A cysteine in a loop marks one edge of the binding site on this target, a bacterial glutaredoxin domain-containing protein. The designed partner is a 93-residue minibinder. Every structure and binding effect described here is computed, and none has been measured.

Target sequence: MEEHVLYFSSLCPDTKAFVEELQRQNISYREVDITASMANLKEFIRLRDDKPQFEGRKQWGLVGVPCLVTKTGQYIFEIGQLNGTSCEAVPVE

Starting binder: GSDDDDEDVRFFRKARREIKELVKGYRVSFDLRMLELFMDEFLKSGNPSDAKPHFKEFISKLRDAKKQGASSRDISSLFNNFFRIMIKLLDKN

Modelled complex:
């Protein structure tokens, strides 16, 4: 019975708002603060190097946190993915 | 007593200072913090001798990238590749 996993760091400015939205939606998760221990950092970097969902972040030089990995294998990087306000970064030209 | 430990601490302190100077003005403060976690781990539970040549090579790559007008994205990519190497070294133990 797997759980959601939140990869984050208190140093990331997006973390606070992301966590607040998870709490508002009453979503439970295992916390992995990637800057709190080497074990957590290794877990995250191995995931980031293995999963294609991180390719965009890697190409832009982004660390890739916050990131919620759902128990169904979805990768959520942005609040808009949680509350339906994201338009998949569609250009509004 | 602590002669070898003192030399390893001095190497990493010098490397940290040099890396911080090279990346001044780049938006990579989070990457620098993660690098510091690796330094601490090599001092505590890793083999610092295995890491030293890689730190020297990384510094050289940062210096070359800076001379070539690298962006923060480019510098962050160098950190990402370096972290992969560091994890492999730690996993050997």
């Amino acid at each position: 019975m797997e759980e959601h996993v939140l990869y984050f760091s208190s140093l990331c400015p997006d973390t606070k708002a992301f966590v607040e939205e998870l709490q508002r939606q009453n979503i439970s998760y295992r916390e992995v603060d990637i800057t709190a221990s080497m074990a957590n950092l290794k877990e995250f970097i191995r995931l980031r190097d293995d999963k294609p969902q991180f390719e965009g972040r890697k190409q832009w030089g982004l660390v890739g946190v916050p990131c919620l990995v759902t128990k169904t294998g979805q990768y959520i990087f942005e609040i808009g993915q949680l509350n339906g306000t994201s338009c998949e970064a569609v250009p509004v030209e | 007593g602590s002669d070898d430990d003192d030399e390893d601490v001095r190497f990493f302190r010098k490397a940290r200072r040099e890396i911080k100077e090279l990346v001044k003005g780049y938006r990579v403060s989070f990457d620098l913090r993660m690098l510091e976690l690796f330094m601490d781990e090599f001092l505590k539970s890793g083999n610092p001798s295995d890491a030293k040549p890689h730190f020297k090579e990384f510094i050289s790559k940062l210096r070359d990238a800076k001379k070539q007008g690298a962006s923060s994205r480019d510098i962050s990519s160098l950190f990402n590749n370096f972290f992969r190497i560091m994890i492999k070294l730690l996993d050997k133990n």

The binder faces the target with its second and fourth helices. Each step mutates the running best and is compared with it.

## Step 1: S29P, N80M and K88D

Binder Asn80 hydrogen-bonds to target Arg48, while binder Ser29 and Lys88 make no steady contact. Will the target be bound less tightly after S29P, N80M and K88D together?

Result: No, the prediction is tighter binding, and all three are carried forward. Met80 rests against the target's Ile45 and Arg48, Pro29 grazes its Leu11, and Asp88 has no steady partner. Added nonpolar packing may help, but no single mutation can take the credit.

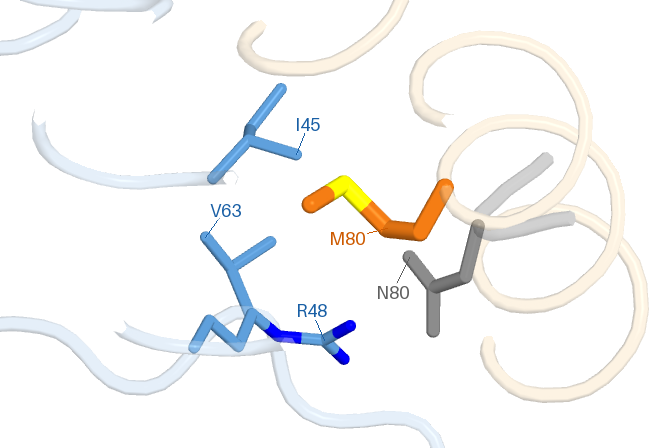
N80M beside target Ile45, Arg48 and Val63, with the old side chain gray, the new one orange and target residues blue. Only one of the repeated predictions is pictured each time, with dashes for its possible hydrogen bonds; some don't hold up in repeat predictions, and the text doesn't count them.

## Step 2: F30W, R73I and R84F

Binder Phe30 touches target Leu11 and Cys12. On helix 4, Arg73 meets the target's Trp60 and Gly61, and Arg84 its Asp49. True or false: F30W, R73I and R84F together weaken binding.

Result: True, predicted binding weakens, and all three are dropped. Trp30 touches the target's Leu11 and Val63, Ile73 only brushes Trp60 and Gly61, and Phe84 meets Ile45 and Asp49. Extra bulk at 30 or the lost positive charge beside Asp49 could be responsible.

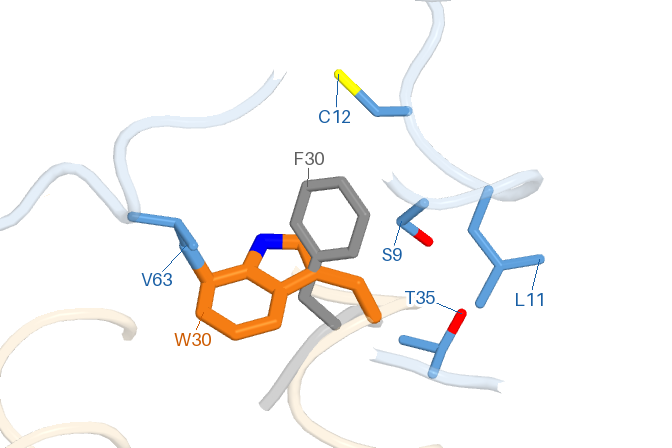
F30W with target Ser9, Leu11, Cys12, Thr35 and Val63.

## Step 3: D91N

Binder Asp91, on helix 4, forms a salt bridge with target Arg46. Good or bad for binding: D91N?

Result: Bad, by prediction, so Asp91 stays. Asn91 hydrogen-bonds to target Lys42 instead, and binder Phe30 loses target Leu11 and Cys12 as helix 2 contacts rearrange. A neutral amide probably suits this positively charged patch less well than a carboxylate.

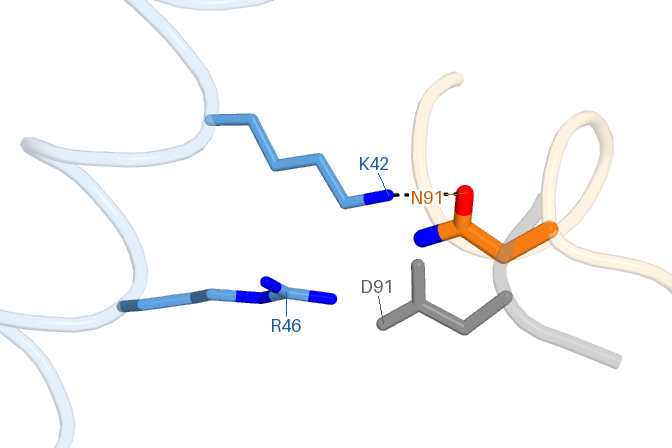
D91N with target Lys42 and Arg46.

## Step 4: I87L

Binder Ile87, on helix 4, lies against target Lys42 and Ile45. Will I87L loosen the hold on the target?

Result: No, predicted binding is far tighter, and Leu87 is kept. It also reaches target Arg46, and binder Glu41 gains a salt bridge to Lys42, although binder Met80 and Phe83 lose target Ile45. Isoleucine branches right beside the backbone, and removing that branch may let the helices fit together better.

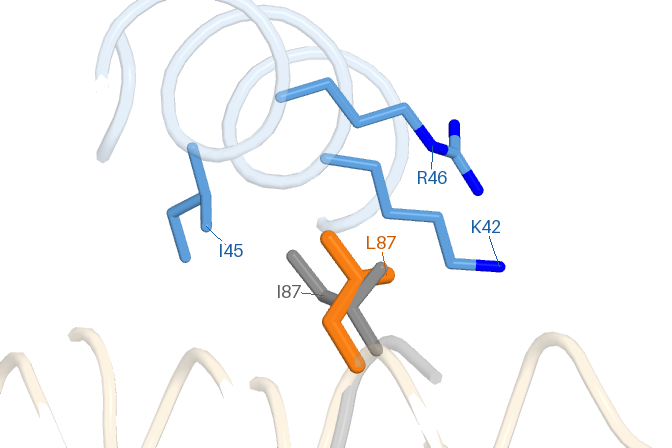
I87L with target Lys42, Ile45 and Arg46.

## Step 5: P29Q

Binder Pro29, on helix 2, only grazes target Leu11. True or false: P29Q makes this a weaker binder.

Result: False; computed binding barely shifts, and Pro29 stays. Glutamine makes the same faint contact, which suggests that this position contributes little.

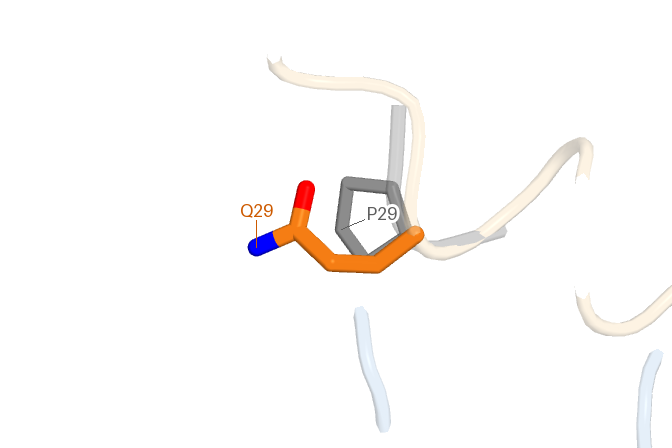
P29Q, with no target residue close enough to draw.

## Step 6: D31H

Binder Asp31, on helix 2, has no steady target contact. Good or bad for binding: D31H?

Result: Good, in the prediction, and His31 joins the running best. It settles against target Val63, while binder Ser76 gains a hydrogen bond to the backbone of target Gly61 and binder Arg73 loses Gly61 and Leu62. A largely neutral ring is plausibly a better neighbor for valine than a charged carboxylate.

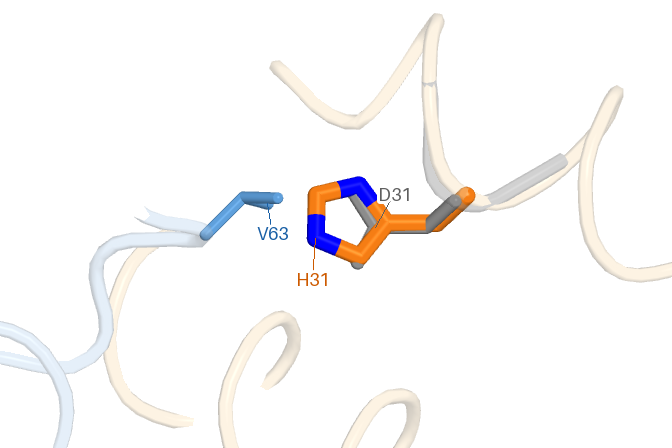
D31H with target Val63.

## Step 7: F30M

Binder Phe30 now sits against the target's loop residues Leu11, Cys12 and Val63. Will the target be held less tightly after F30M?

Result: No, more tightly in the model, so Met30 is carried forward. It keeps those neighbors and adds target Ser9 and Val65. The likely benefit is relief from a bulky, rigid ring in a confined space between loops.

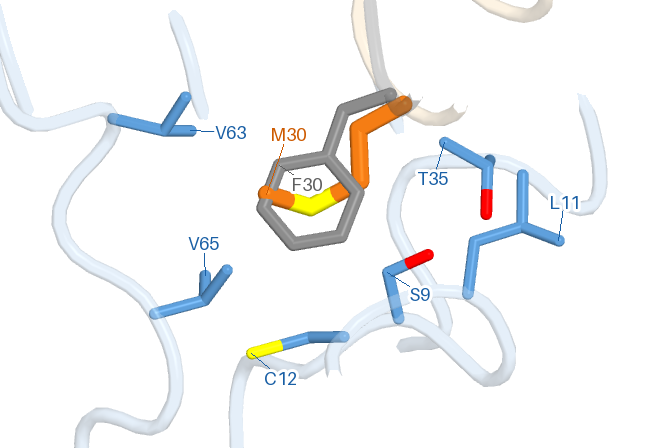
F30M with target Ser9, Leu11, Cys12, Val63 and Val65.

## Step 8: D6P

Binder Asp6 lies in helix 1, without a steady target contact. True or false: D6P weakens binding.

Result: False; predicted binding hardly moves, and Asp6 remains. Proline finds no partner either, as fits a position outside the interface.

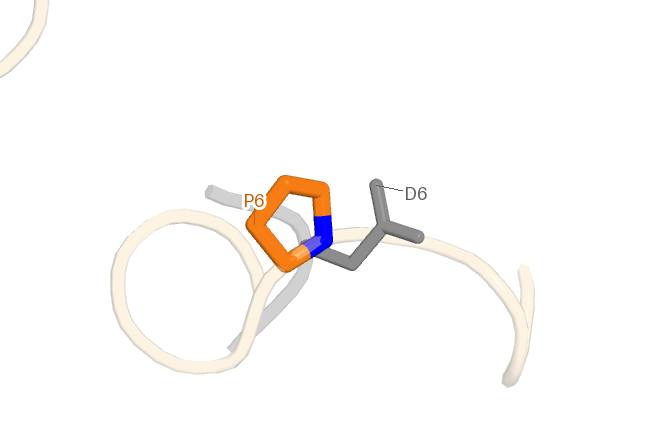
D6P, with no target residue near enough to show.

## Step 9: S77H

Binder Ser77, on helix 4, lightly touches target Lys58 and Gly61. Good or bad for binding: S77H?

Result: Neither, according to the prediction, so Ser77 stays. His77 hydrogen-bonds to the backbone of target Lys58 and leans on Gly61. The new bond may merely replace one with water.

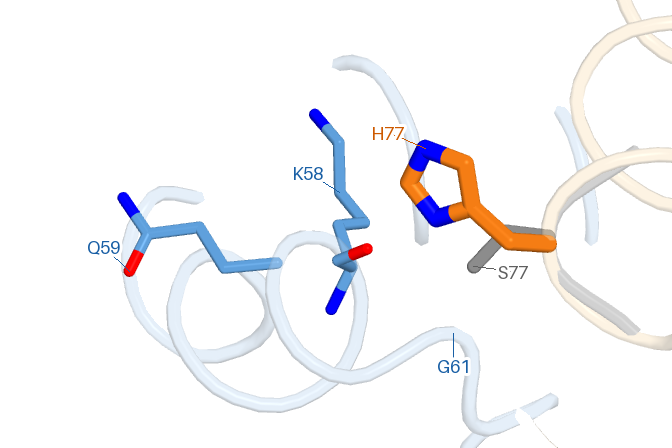
S77H with target Lys58, Gln59 and Gly61.

## Step 10: M34L

Binder Met34, on helix 2, nestles among target Ile34, Thr35, Leu41 and Val63. Will the target be bound less tightly after M34L?

Result: Yes, modelled binding is weaker, and Met34 is retained. Leu34 no longer reaches target Val63, and binder Met30 loses target Leu11 and Cys12. Methionine's longer, unbranched chain seems to span this mostly nonpolar patch better.

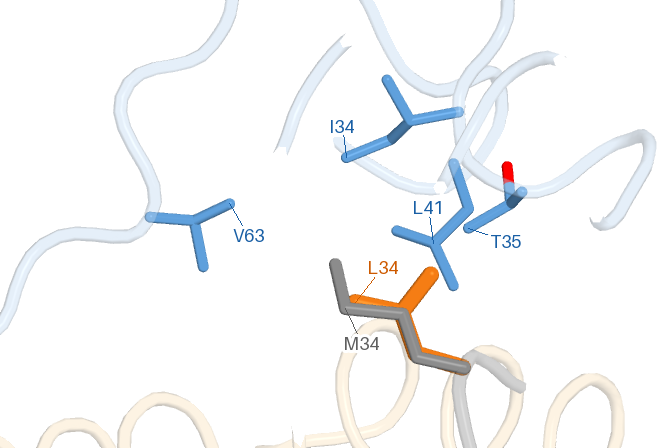
M34L with target Ile34, Thr35, Leu41 and Val63.

## Step 11: L90I

Binder Leu90, on helix 4, just brushes target Met38 and Lys42. True or false: L90I makes the binder weaker.

Result: False; expected binding is much the same, and Leu90 stays. Isoleucine brushes the same residues, probably too lightly for its shape to matter.

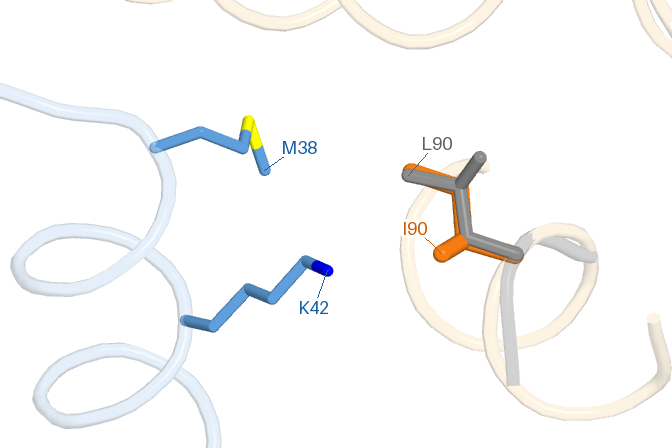
L90I with target Met38 and Lys42.

## Step 12: S77I

Binder Ser77 still sits just within reach of target Lys58 and Gly61. Good or bad for binding: S77I?

Result: Neither good nor bad in the computation, so serine remains. Ile77 rests on target Gly61, which has no side chain to bury. With serine, histidine and isoleucine faring alike, this position appears permissive.

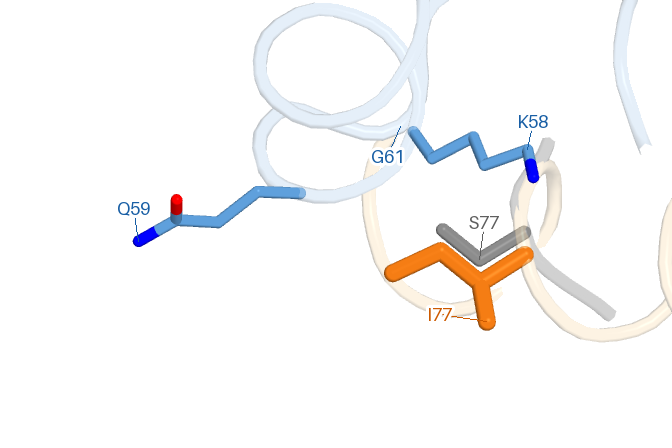
S77I with target Lys58, Gln59 and Gly61.

## Step 13: R33V

Binder Arg33, on helix 2, lies against target Leu11 and Thr35. Will R33V loosen binding?

Result: No, predicted binding is about equally tight, and Arg33 stays. Valine keeps both contacts, and binder Met30 picks up target Thr35. Arginine's charge appears unnecessary beside these uncharged residues.

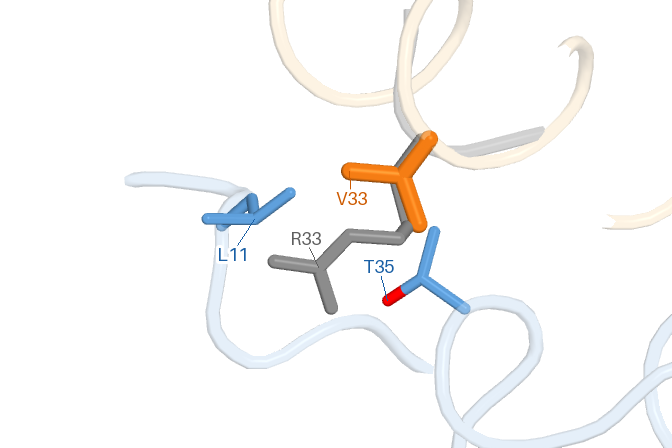
R33V with target Leu11 and Thr35.

## Step 14: R33S

The same binder Arg33, touching target Leu11 and Thr35, now becomes small and polar. True or false: R33S weakens binding.

Result: False; the predicted strength scarcely changes, and the mutation is not kept. Ser33 touches only target Thr35, so contact with Leu11 from this position seems dispensable.

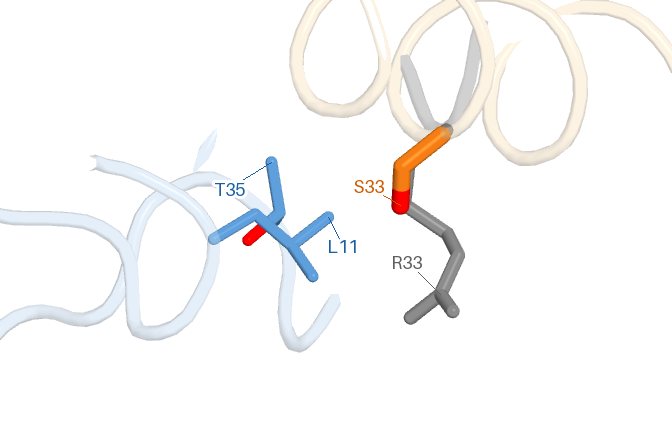
R33S with target Leu11 and Thr35.

## Step 15: D91E

Binder Asp91 remains paired with target Arg46. Good or bad for binding: D91E?

Result: Neither, by prediction, and Asp91 stays. Glutamate preserves the salt bridge. Set beside the loss with asparagine, this suggests that negative charge matters more here than length.

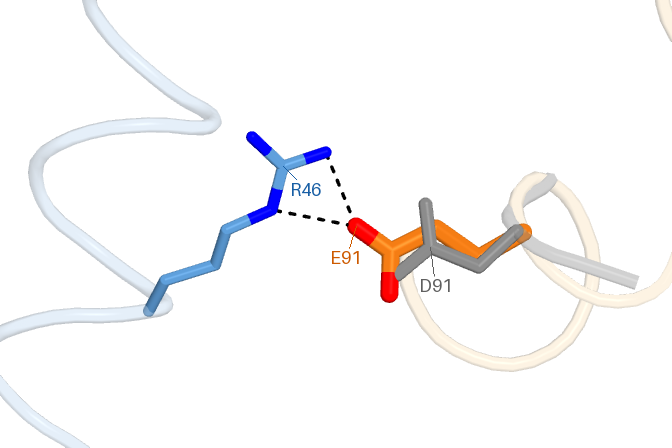
D91E with target Arg46.

## Step 16: M30A

Binder Met30 contacts target Ser9, Leu11, Cys12, Val63 and Val65. Will the target be bound less tightly after M30A?

Result: No, about as tightly in the model, and Met30 remains. Ala30 only skims the target's Ser9, Leu11, Cys12 and Thr35. Methionine's earlier advantage therefore probably owes more to removing phenylalanine's ring than to its own contacts.

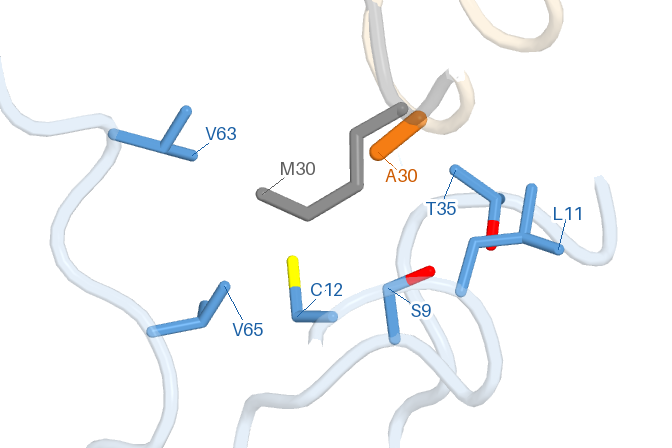
M30A with target Ser9, Leu11, Cys12, Thr35, Val63 and Val65.

## Step 17: L90Q

Binder Leu90 makes only glancing contact with target Met38 and Lys42. True or false: L90Q gives a weaker binder.

Result: False; computed binding holds about steady, and leucine stays. Gln90 grazes only target Lys42, so a nonpolar side chain seems optional at this edge.

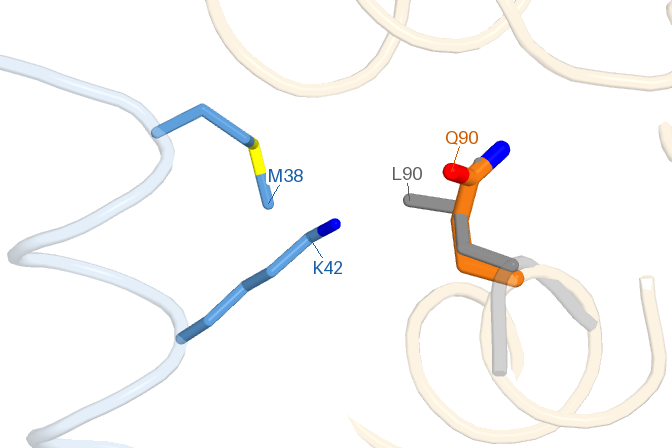
L90Q with target Met38 and Lys42.

## Step 18: L37M

Binder Leu37, on helix 2, covers target Thr35, Ser37 and Leu41. Good or bad for binding: L37M?

Result: Neither, in the prediction, so Leu37 stays. Met37 adds target Met38, while binder Met30 loses target Leu11. These similarly sized nonpolar side chains appear to serve equally well.

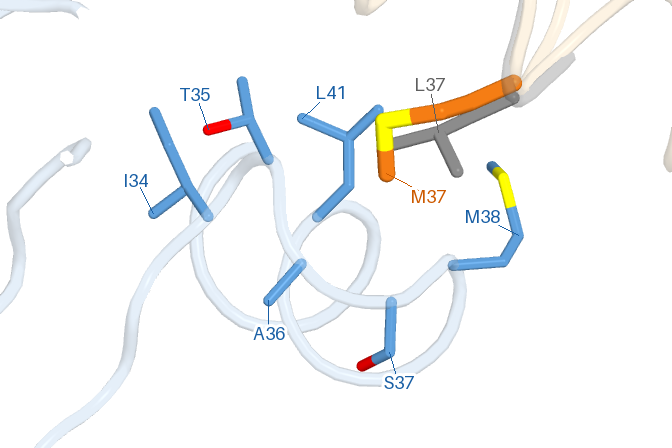
L37M with target Thr35, Ser37, Met38 and Leu41.

## Step 19: L87Q

Binder Leu87 lies against target Lys42, Ile45 and Arg46. Will the target be held less tightly after L87Q?

Result: No, predicted binding is about the same, and Leu87 is retained. Gln87 keeps these neighbors, although binder Glu41 loses its salt bridge to Lys42. Neither that bridge nor a nonpolar side chain therefore readily explains the gain over isoleucine. Shape may, since neither leucine nor glutamine branches beside the backbone.

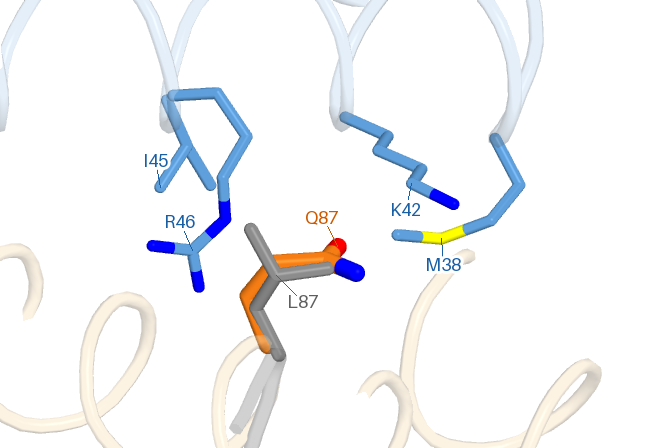
L87Q with target Met38, Lys42, Ile45 and Arg46.

## What this target wants from a binder

The best design is the one from step 7, carrying S29P, F30M, D31H, N80M, I87L and K88D. It is predicted to bind far better than the start, and its interface is modelled with confidence.

Final binder: GSDDDDEDVRFFRKARREIKELVKGYRVPMHLRMLELFMDEFLKSGNPSDAKPHFKEFISKLRDAKKQGASSRDISSLFMNFFRIMLDLLDKN

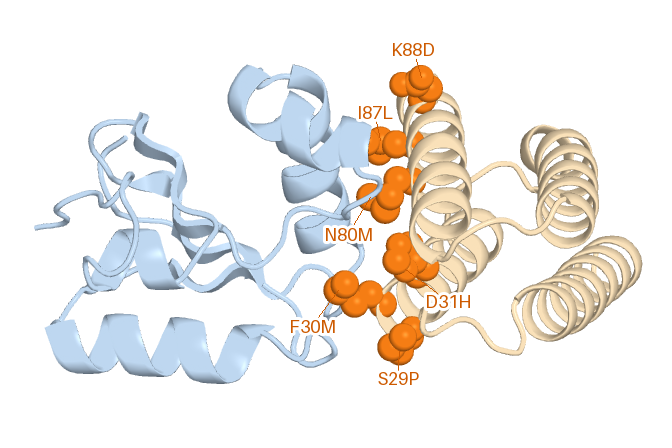
The final complex, with the target pale blue, the binder pale orange and side chains that differ from the start as orange spheres.

On binder helix 2, the predictions favor methionine over leucine at 34, where it stretches from target Leu41 to Val63, and histidine over aspartate at 31, also beside Val63. Position 30, facing target Leu11 and Cys12, does well with methionine or alanine. Leucine or methionine suits 37. Binder Phe38, never varied, covers target Met38, Leu41 and Ile45.

On helix 4, the predictions favor leucine or glutamine at 87, against target Lys42, Ile45 and Arg46, and an acidic residue at 91 to pair with Arg46. Binder Met80 lies against target Arg48 and Val63, and binder Arg84 pairs with target Asp49, but neither position was changed alone. Binder positions 6, 29, 33, 77 and 90 tolerate the substitutions tried, with no predicted gain.

The predictions argue against an aromatic ring at 30, a shorter reach at 34, isoleucine's early branch at 87 and loss of the negative charge at 91.